The target, a flavodoxin-like domain-containing protein from Bacillota: MEHDINLNIHYTAPKEVWEKIDTVYLSMPYWAGDKNGPRWMGKDIDLWASVEPSGIQIAGTMPNDIWEGWYALLKKRLTEVLGYEIGEPEEGYDFKYFD

The starting binder, a nanobody (VHH): QWQLVESGGGLVQAGGSLRLSCTASGFTVSDYIMGWYRQTAGNEREWVAFILSEGDKIYADSVKGRFTISRDNAKNTVYLQMNSLKPEDTAVYYCATIDLRQGSLQLYWGQGTPVTVSS

Modelled complex:
């Protein structure tokens, strides 16, 4: 049950935007710290986030039935704090550029 | 040295209200992201609310419309106003701060203040 997605959040976002993203990361179930980048861990759960030119990446393993709720919640919370609809560019969600 | 002290917890009937306080020392609350978590016995701490340094607020779905996070910068204090309380809100409530300026996410916790909501 591997996942590997990118979200329409561009790496050029300013520091205040990253502060909002970080609060969402911390708010999510299974938060396990960020010693080697943001991480969520539990039974059969090992997810991580990274910053990529193609958008923020969320990747790792999670049972699909848990993933559906967790991923929907992640996108909802990011949309709330960032003020534009967050989703996968491959599904037609446009990046917002801050310059 | 940073310190967070929670107060205001107690026993309350379902439908009632409580206001929790978190007084910080060693740093200015408006410079940091402040928040509340809660924990029931045998479970992980659960996020409740954050107030961002610019003043924006976000809430867990289970408390939206019932809880309000706020701060008083003159008193260096963050509040959680809890209304329409339910037995499911019974937990130890922890104030937390996030220091994003030190290169990694670090949560600093208070001692916790217990809240019991009886039916």
């Amino acid at each position: 049950m591997e996942h590997d997605i990118n979200l329409n959040i561009h790496y050029t976002a300013p520091k205040e935007v990253w502060e909002k993203i970080d609060t969402v990361y911390l708010s999510m179930p299974y938060w396990a710290g960020d010693k080697n980048g943001p991480r969520w861990m539990g039974k059969d759960i090992d997810l991580w986030a990274s910053v990529e030119p193609s958008g923020i990446q969320i990747a790792g393993t999670m049972p699909n039935d848990i993933w559906e709720g967790w991923y929907a919640l992640l996108k909802k919370r990011l949309t709330e704090v960032l003020g534009y609809e967050i989703g996968e560019p491959e599904e037609g969600y446009d990046f917002k550029y801050f310059d | 040295q940073w310190q967070l002290v929670e107060s205001g917890g107690g026993l309350v009937q379902a439908g009632g209200s409580l206001r929790l306080s978190c007084t910080a020392s060693g740093f200015t609350v408006s410079d940091y992201i402040m928040g509340w978590y809660r924990q029931t016995a045998g479970n992980e701490r659960e996020w409740v609310a954050f107030i961002l340094s610019e003043g924006d607020k976000i809430y867990a779905d289970s408390v939206k419309g019932r809880f309000t996070i706020s701060r008083d910068n003159a008193k260096n204090t963050v509040y959680l106003q809890m209304n329409s309380l339910k037995p499911e809100d019974t937990a130890v409530y922890y104030c937390a701060t996030i220091d994003l300026r030190q290169g990694s996410l670090q949560l600093y916790w208070g001692q916790g203040t217990p809240v019991t909501v009886s039916s």

The site was mostly helical. On the target, Thr23, Leu26 and Val81 offered packing surfaces among the charged Glu19, Lys20, Asp22, Lys76, Arg77 and Glu80, while a loop supplied Trp31 and Asp34. The binder's CDR1 and CDR2 met target Thr23, its CDR3 covered Leu26 and the loop, and its framework reached Ser27, Lys76, Arg77 and Glu80. Numbering is sequential along each chain rather than by an antibody scheme.

All structures and outcomes here were predicted by computer, and none was measured. Each candidate was made from, and compared with, the best design so far, called the incumbent. Substitutions always refer to the binder.

## Candidate 1

Leu105→Asn, in CDR3, underperformed in silico. The leucine had rested against target Asp22, Leu26, Trp31 and Asp34, with a backbone hydrogen bond to Asp34. With asparagine, no reliable complex was predicted. A short, neutral amide probably could not replace that packing.

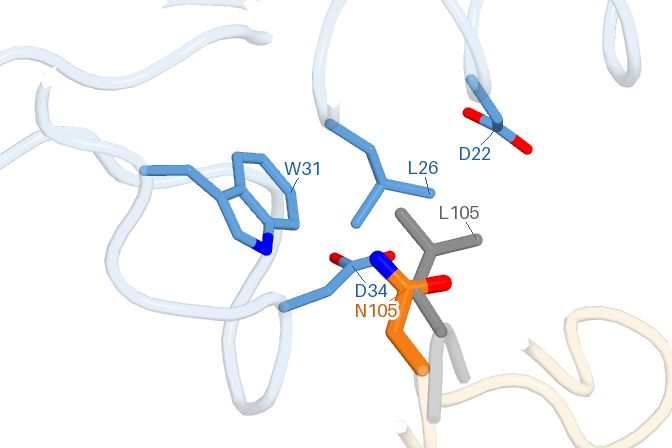
Leu105→Asn, with the old side chain in gray, the new one in orange, and target Asp22, Leu26, Trp31 and Asp34 in blue. Throughout, dashed lines are the polar contacts of just the one model drawn; only those that persist from model to model count as bonds in the text.

## Candidate 2

Ile33→Val in CDR1 and Asp56→Thr in CDR2 together outperformed the starting design in silico, and this candidate became the incumbent. The smaller valine kept the contact with target Thr23. Position 56 traded a salt bridge to target Lys20 for packing against Val81, while binder Glu54 took over the pairing with Lys20 and binder Phe50 reached target Ser27. Adding packing while Lys20 kept a partner may have helped, but neither substitution was tested alone.

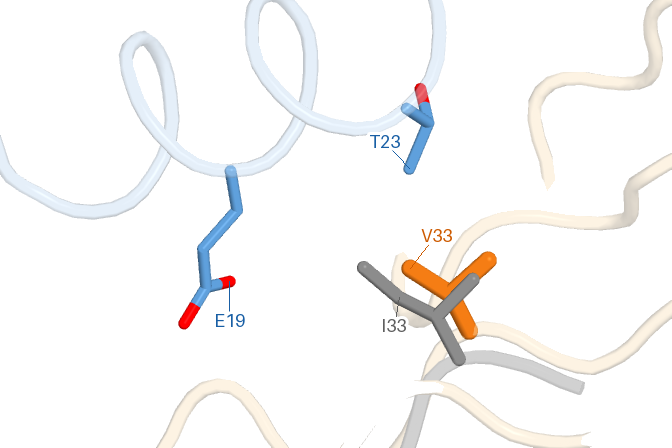
Ile33→Val beside target Glu19 and Thr23.

## Candidate 3

Combining Glu54→Gln and Thr56→Arg in CDR2 with Ile98→Val in CDR3 gave a candidate that underperformed badly in silico. It could not be placed on the target with confidence. Glutamine removed the charge paired with target Lys20, arginine put a positive charge near that lysine, and valine shortened a side chain touching target Leu26. Any of these could have contributed.

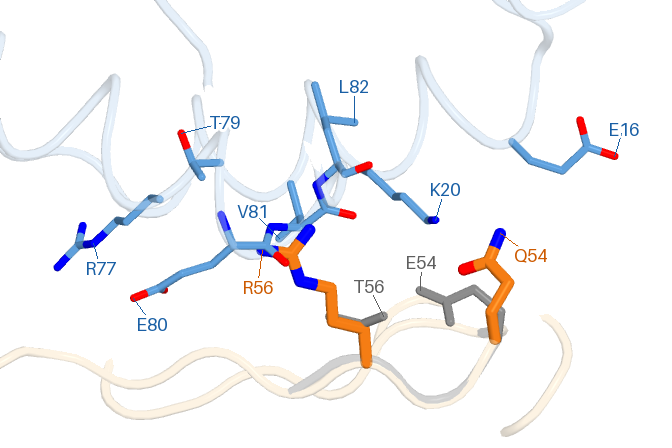
Thr56→Arg and Glu54→Gln, overlaid on the incumbent's pose near target Lys20, Glu80 and Val81.

## Candidate 4

Ile58→Leu, in CDR2, roughly matched the incumbent in silico and was not kept. Isoleucine had touched target Val81, and leucine, which branches farther from the backbone, also reached Arg77 and Glu80. The wider contact brought no evident advantage.

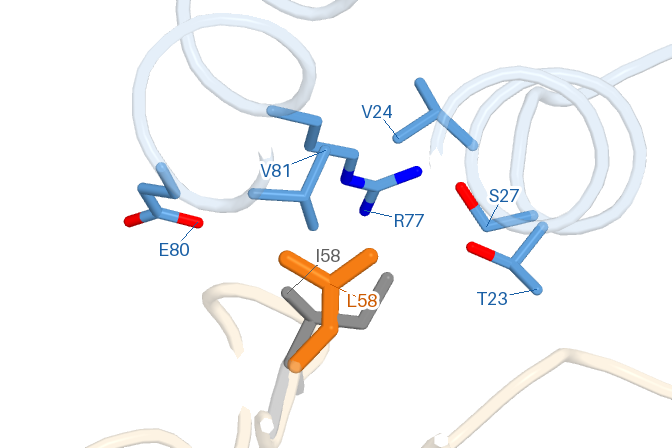
Ile58→Leu among target Val24, Arg77, Glu80 and Val81.

## Candidate 5

With Leu52→His in CDR2 and Leu100→Tyr and Leu105→Arg in CDR3, the binder outperformed the incumbent in silico, and all three were carried forward. His52 retained packing against target Lys20 and Thr23, added Val81, and formed a hydrogen bond to Thr23. Where Leu100 had only grazed target Glu19, tyrosine lay against Glu19 and Asp22 and hydrogen-bonded to the latter.

Arg105 preserved the leucine's contacts, reached target Pro38, and made salt bridges to Asp22 and Asp34. Arginine plausibly suited this acidic patch because its long stem can pack while its tip pairs with carboxylates. Binder Phe50 lost its contact with target Ser27. The gain could not be divided among the substitutions.

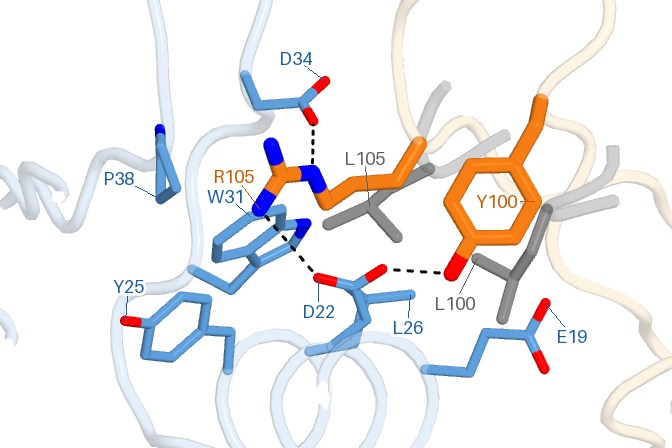
Leu105→Arg and Leu100→Tyr with target Glu19, Asp22, Leu26, Trp31, Asp34 and Pro38.

## Candidate 6

His52→Met and Glu54→Gln, both in CDR2, came out about level in silico, so the incumbent stayed. Both positions kept their packing, but the hydrogen bond to target Thr23 and the salt bridge to Lys20 disappeared. Binder Val33 gained packing and Ser53 gained hydrogen bonds with target Glu19, while binder Arg105 lost touch with target Leu26 and Trp31. These gains and losses may have cancelled.

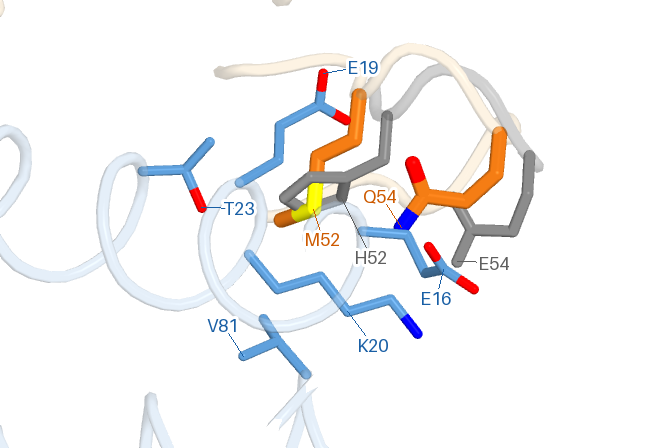
His52→Met and Glu54→Gln near target Glu19, Lys20, Thr23 and Val81.

## Candidate 7

Leu107→Trp, in CDR3, underperformed by a wide margin in silico. Leucine had made a nonpolar contact with target Leu26, and the variant yielded no trustworthy binding arrangement. Tryptophan is also hydrophobic, but its large, rigid rings may not have fitted the space.

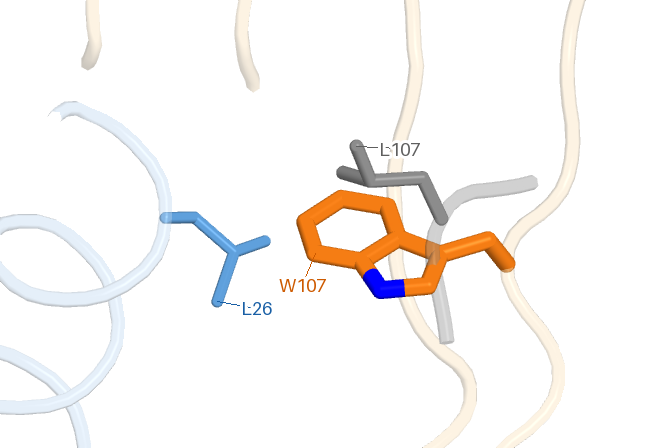
Leu107→Trp, superimposed on the incumbent's pose beside target Leu26.

## Candidate 8

Ile58→Leu, tried again on the current incumbent, outperformed it in silico and was adopted. Here isoleucine had contacted target Arg77 and Val81, and leucine added Val24 and Glu80. The nonpolar contact with Val24 had been absent in candidate 4, so the substitutions from candidate 5 may have changed how CDR2 sat. A substitution that made no difference in one background proved useful in another.

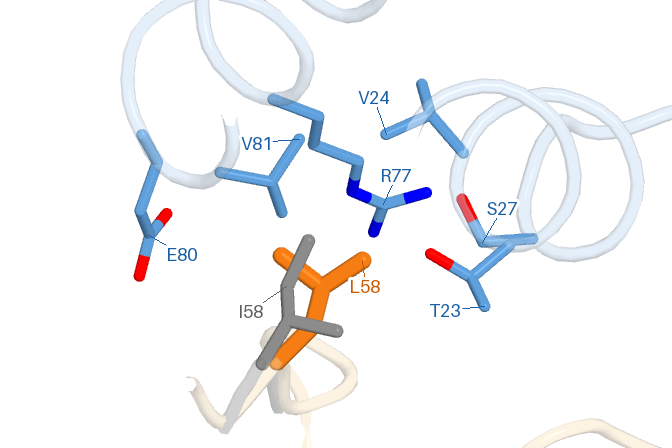
Ile58→Leu facing target Thr23, Val24, Arg77, Glu80 and Val81.

## Candidate 9

The CDR2 pair Phe50→Arg and Thr56→Gln strongly underperformed in silico. No dependable complex emerged. Phe50 had lain against target Thr23 and Leu26, whereas Thr56 had only brushed Lys20 and Val81. Replacing an interface ring with a charged group seemed the likelier cause, although it was not isolated.

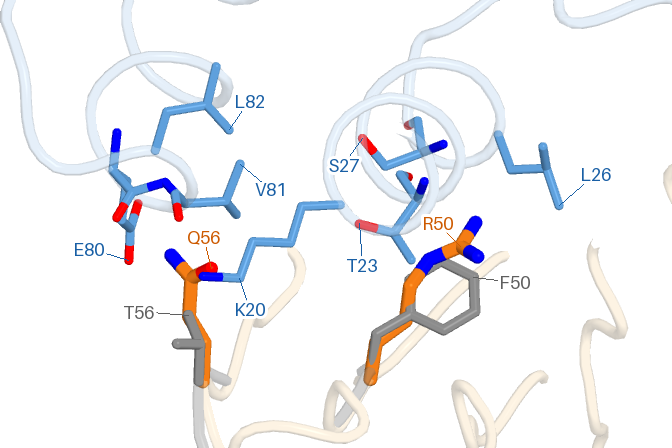
Phe50→Arg and Thr56→Gln, placed on the incumbent's pose with target Lys20, Thr23, Leu26 and Val81.

## Candidate 10

Leu58→His, in CDR2, left the binder underperforming heavily in silico. Of the leucine's contacts with target Val24, Arg77, Glu80 and Val81, histidine kept only Val81. Nearby, binder Phe50 lost target Leu26, and binder His52 lost Val81 and its hydrogen bond to Thr23.

Binder Ile98 gained contact with target Asp22, and binder Asp61 formed a salt bridge to target Lys76 while approaching the like-charged Glu80. A flat, polar ring apparently fitted poorly at position 58 and disturbed its neighbours.

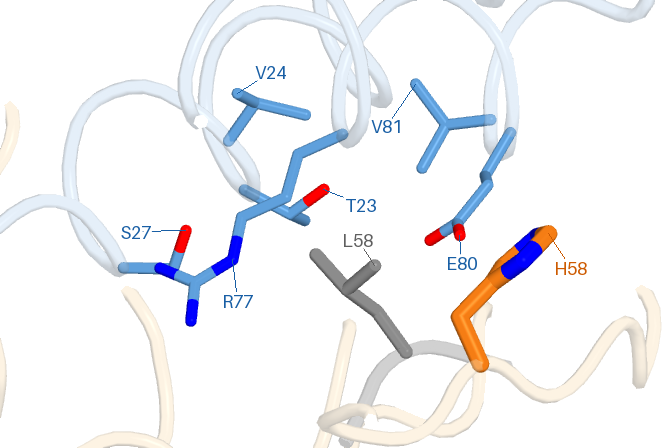
Leu58→His next to target Val24, Arg77, Glu80 and Val81.

## Candidate 11

Lys57→Thr in CDR2 and Ile98→Leu in CDR3 jointly outperformed the incumbent in silico, and both were retained. Position 57 only skimmed target Glu80 before and after. Position 98 exchanged packing against target Leu26 for glancing contacts with Glu19, Asp22, Thr23 and Leu26. The contacts did not explain the improvement.

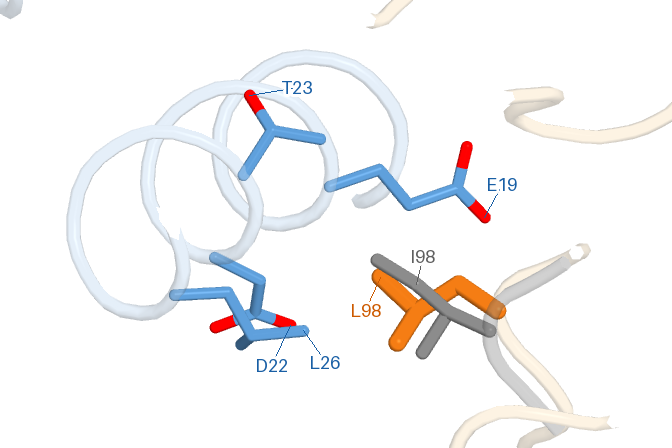
Ile98→Leu with target Glu19, Asp22, Thr23 and Leu26.

## Candidate 12

Pairing Phe50→Leu in CDR2 with Ser104→Asn in CDR3 produced a design that underperformed severely in silico. Its position on the target was too uncertain to interpret. Ser104 had made only faint contact with target Asp34, so suspicion fell more on the loss of the ring that had covered target Thr23 and Leu26.

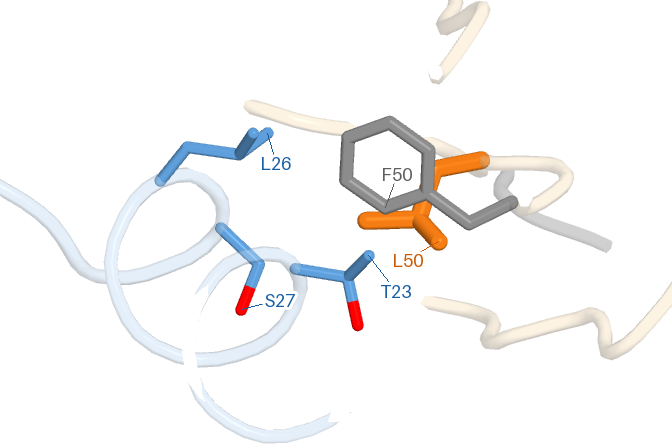
Phe50→Leu near target Thr23, Leu26 and Ser27.

## Candidate 13

Phe50→Leu, now with Tyr100→His in CDR3, also underperformed greatly in silico. Again there was no credible complex. Tyr100 had packed against target Glu19 and hydrogen-bonded to Asp22, which a shorter histidine might not reach. That possible loss could not be separated from the change at position 50.

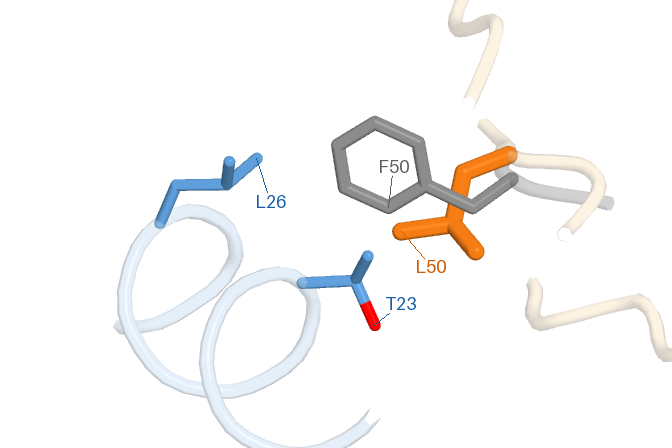
Phe50→Leu beside target Thr23 and Leu26.

## Candidate 14

A binder carrying Phe50→Leu and His52→Glu in CDR2 underperformed sharply in silico and had no reliable placement. His52 had contacted target Lys20, Thr23 and Val81, and a carboxylate there may have been costly to shield from water. Every candidate with Phe50→Leu fared badly, suggesting a need for the aromatic ring, though each included another substitution.

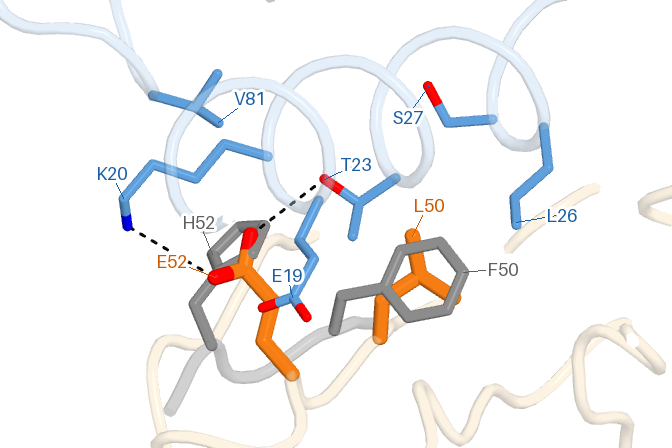
His52→Glu and Phe50→Leu among target Lys20, Thr23, Leu26 and Val81.

## Candidate 15

His52→Phe in CDR2 and the reversion Leu98→Ile in CDR3 underperformed by a large margin in silico. Phenylalanine kept histidine's packing partners but could not hydrogen-bond to target Thr23. Ile98 packed against target Thr23 and Leu26, while binder Phe50 lost Leu26 and binder Leu58 lost target Val24. Candidate 6 had given up the same hydrogen bond without an overall penalty, so ring bulk or the reversion may have mattered too.

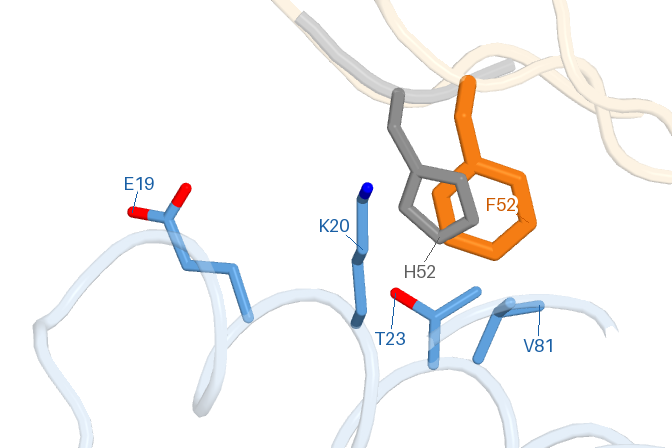
His52→Phe with target Glu19, Lys20, Thr23 and Val81.

## Candidate 16

With Val33→Ile in CDR1 and Arg105→Lys in CDR3, the design underperformed steeply in silico. Lysine kept the salt bridges to target Asp22 and Asp34 but lost the Pro38 contact and the backbone hydrogen bond to Asp34. Ile33 reached target Glu19 as binder Tyr100 lost it, and binder Leu98 gained packing against target Leu26. Preserving charge did not preserve the outcome, perhaps because arginine's shape mattered or because isoleucine crowded Tyr100.

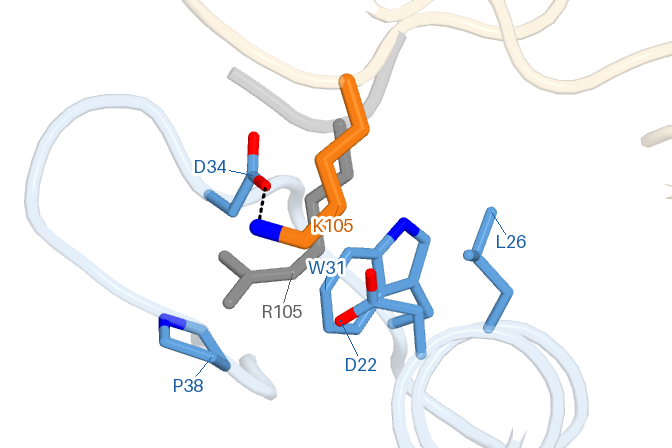
Arg105→Lys near target Asp22, Leu26, Trp31, Asp34 and Pro38.

## The resulting design

Candidate 11 was the best overall and far outperformed the starting design in silico: QWQLVESGGGLVQAGGSLRLSCTASGFTVSDYVMGWYRQTAGNEREWVAFIHSEGTTLYADSVKGRFTISRDNAKNTVYLQMNSLKPEDTAVYYCATLDYRQGSRQLYWGQGTPVTVSS

It carried Ile33→Val, Leu52→His, Asp56→Thr, Lys57→Thr, Ile58→Leu, Ile98→Leu, Leu100→Tyr and Leu105→Arg, and its interface was predicted with confidence.

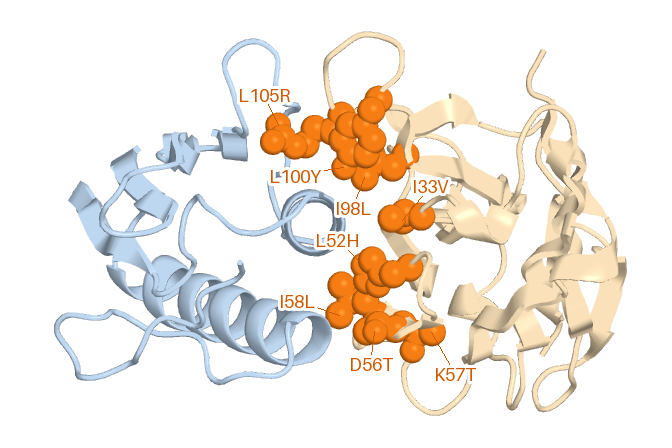
The final complex, with the target in pale blue, the binder in pale orange, and side chains that differ from the start as orange spheres.

## What the predictions favored

The predictions favored closely fitted nonpolar side chains over the target's helices: binder Val33 on Thr23, Phe50 on Thr23 and Leu26, Leu107 on Leu26, and Leu58 on Val24, Arg77 and Val81. Leu58 was the only gain traced to a single substitution, and it depended on the background. In the framework, Trp47 met target Ser27 and Arg77, and Lys64 paired with target Glu80 despite lying near Lys76, but neither was varied.

Around that core, the favored side chains combined packing with polar bonds. Binder His52 hydrogen-bonded to target Thr23, Tyr100 did so to target Asp22, and Arg105 bridged target Asp22 and Asp34. Binder Glu54 supplied a negative charge for target Lys20.

The clearest things to avoid, each tested alone, were asparagine at binder position 105, tryptophan at 107 and histidine at 58. Combined substitutions also argued, less directly, against replacing Phe50, placing glutamate or phenylalanine at 52, and treating lysine as equivalent to Arg105.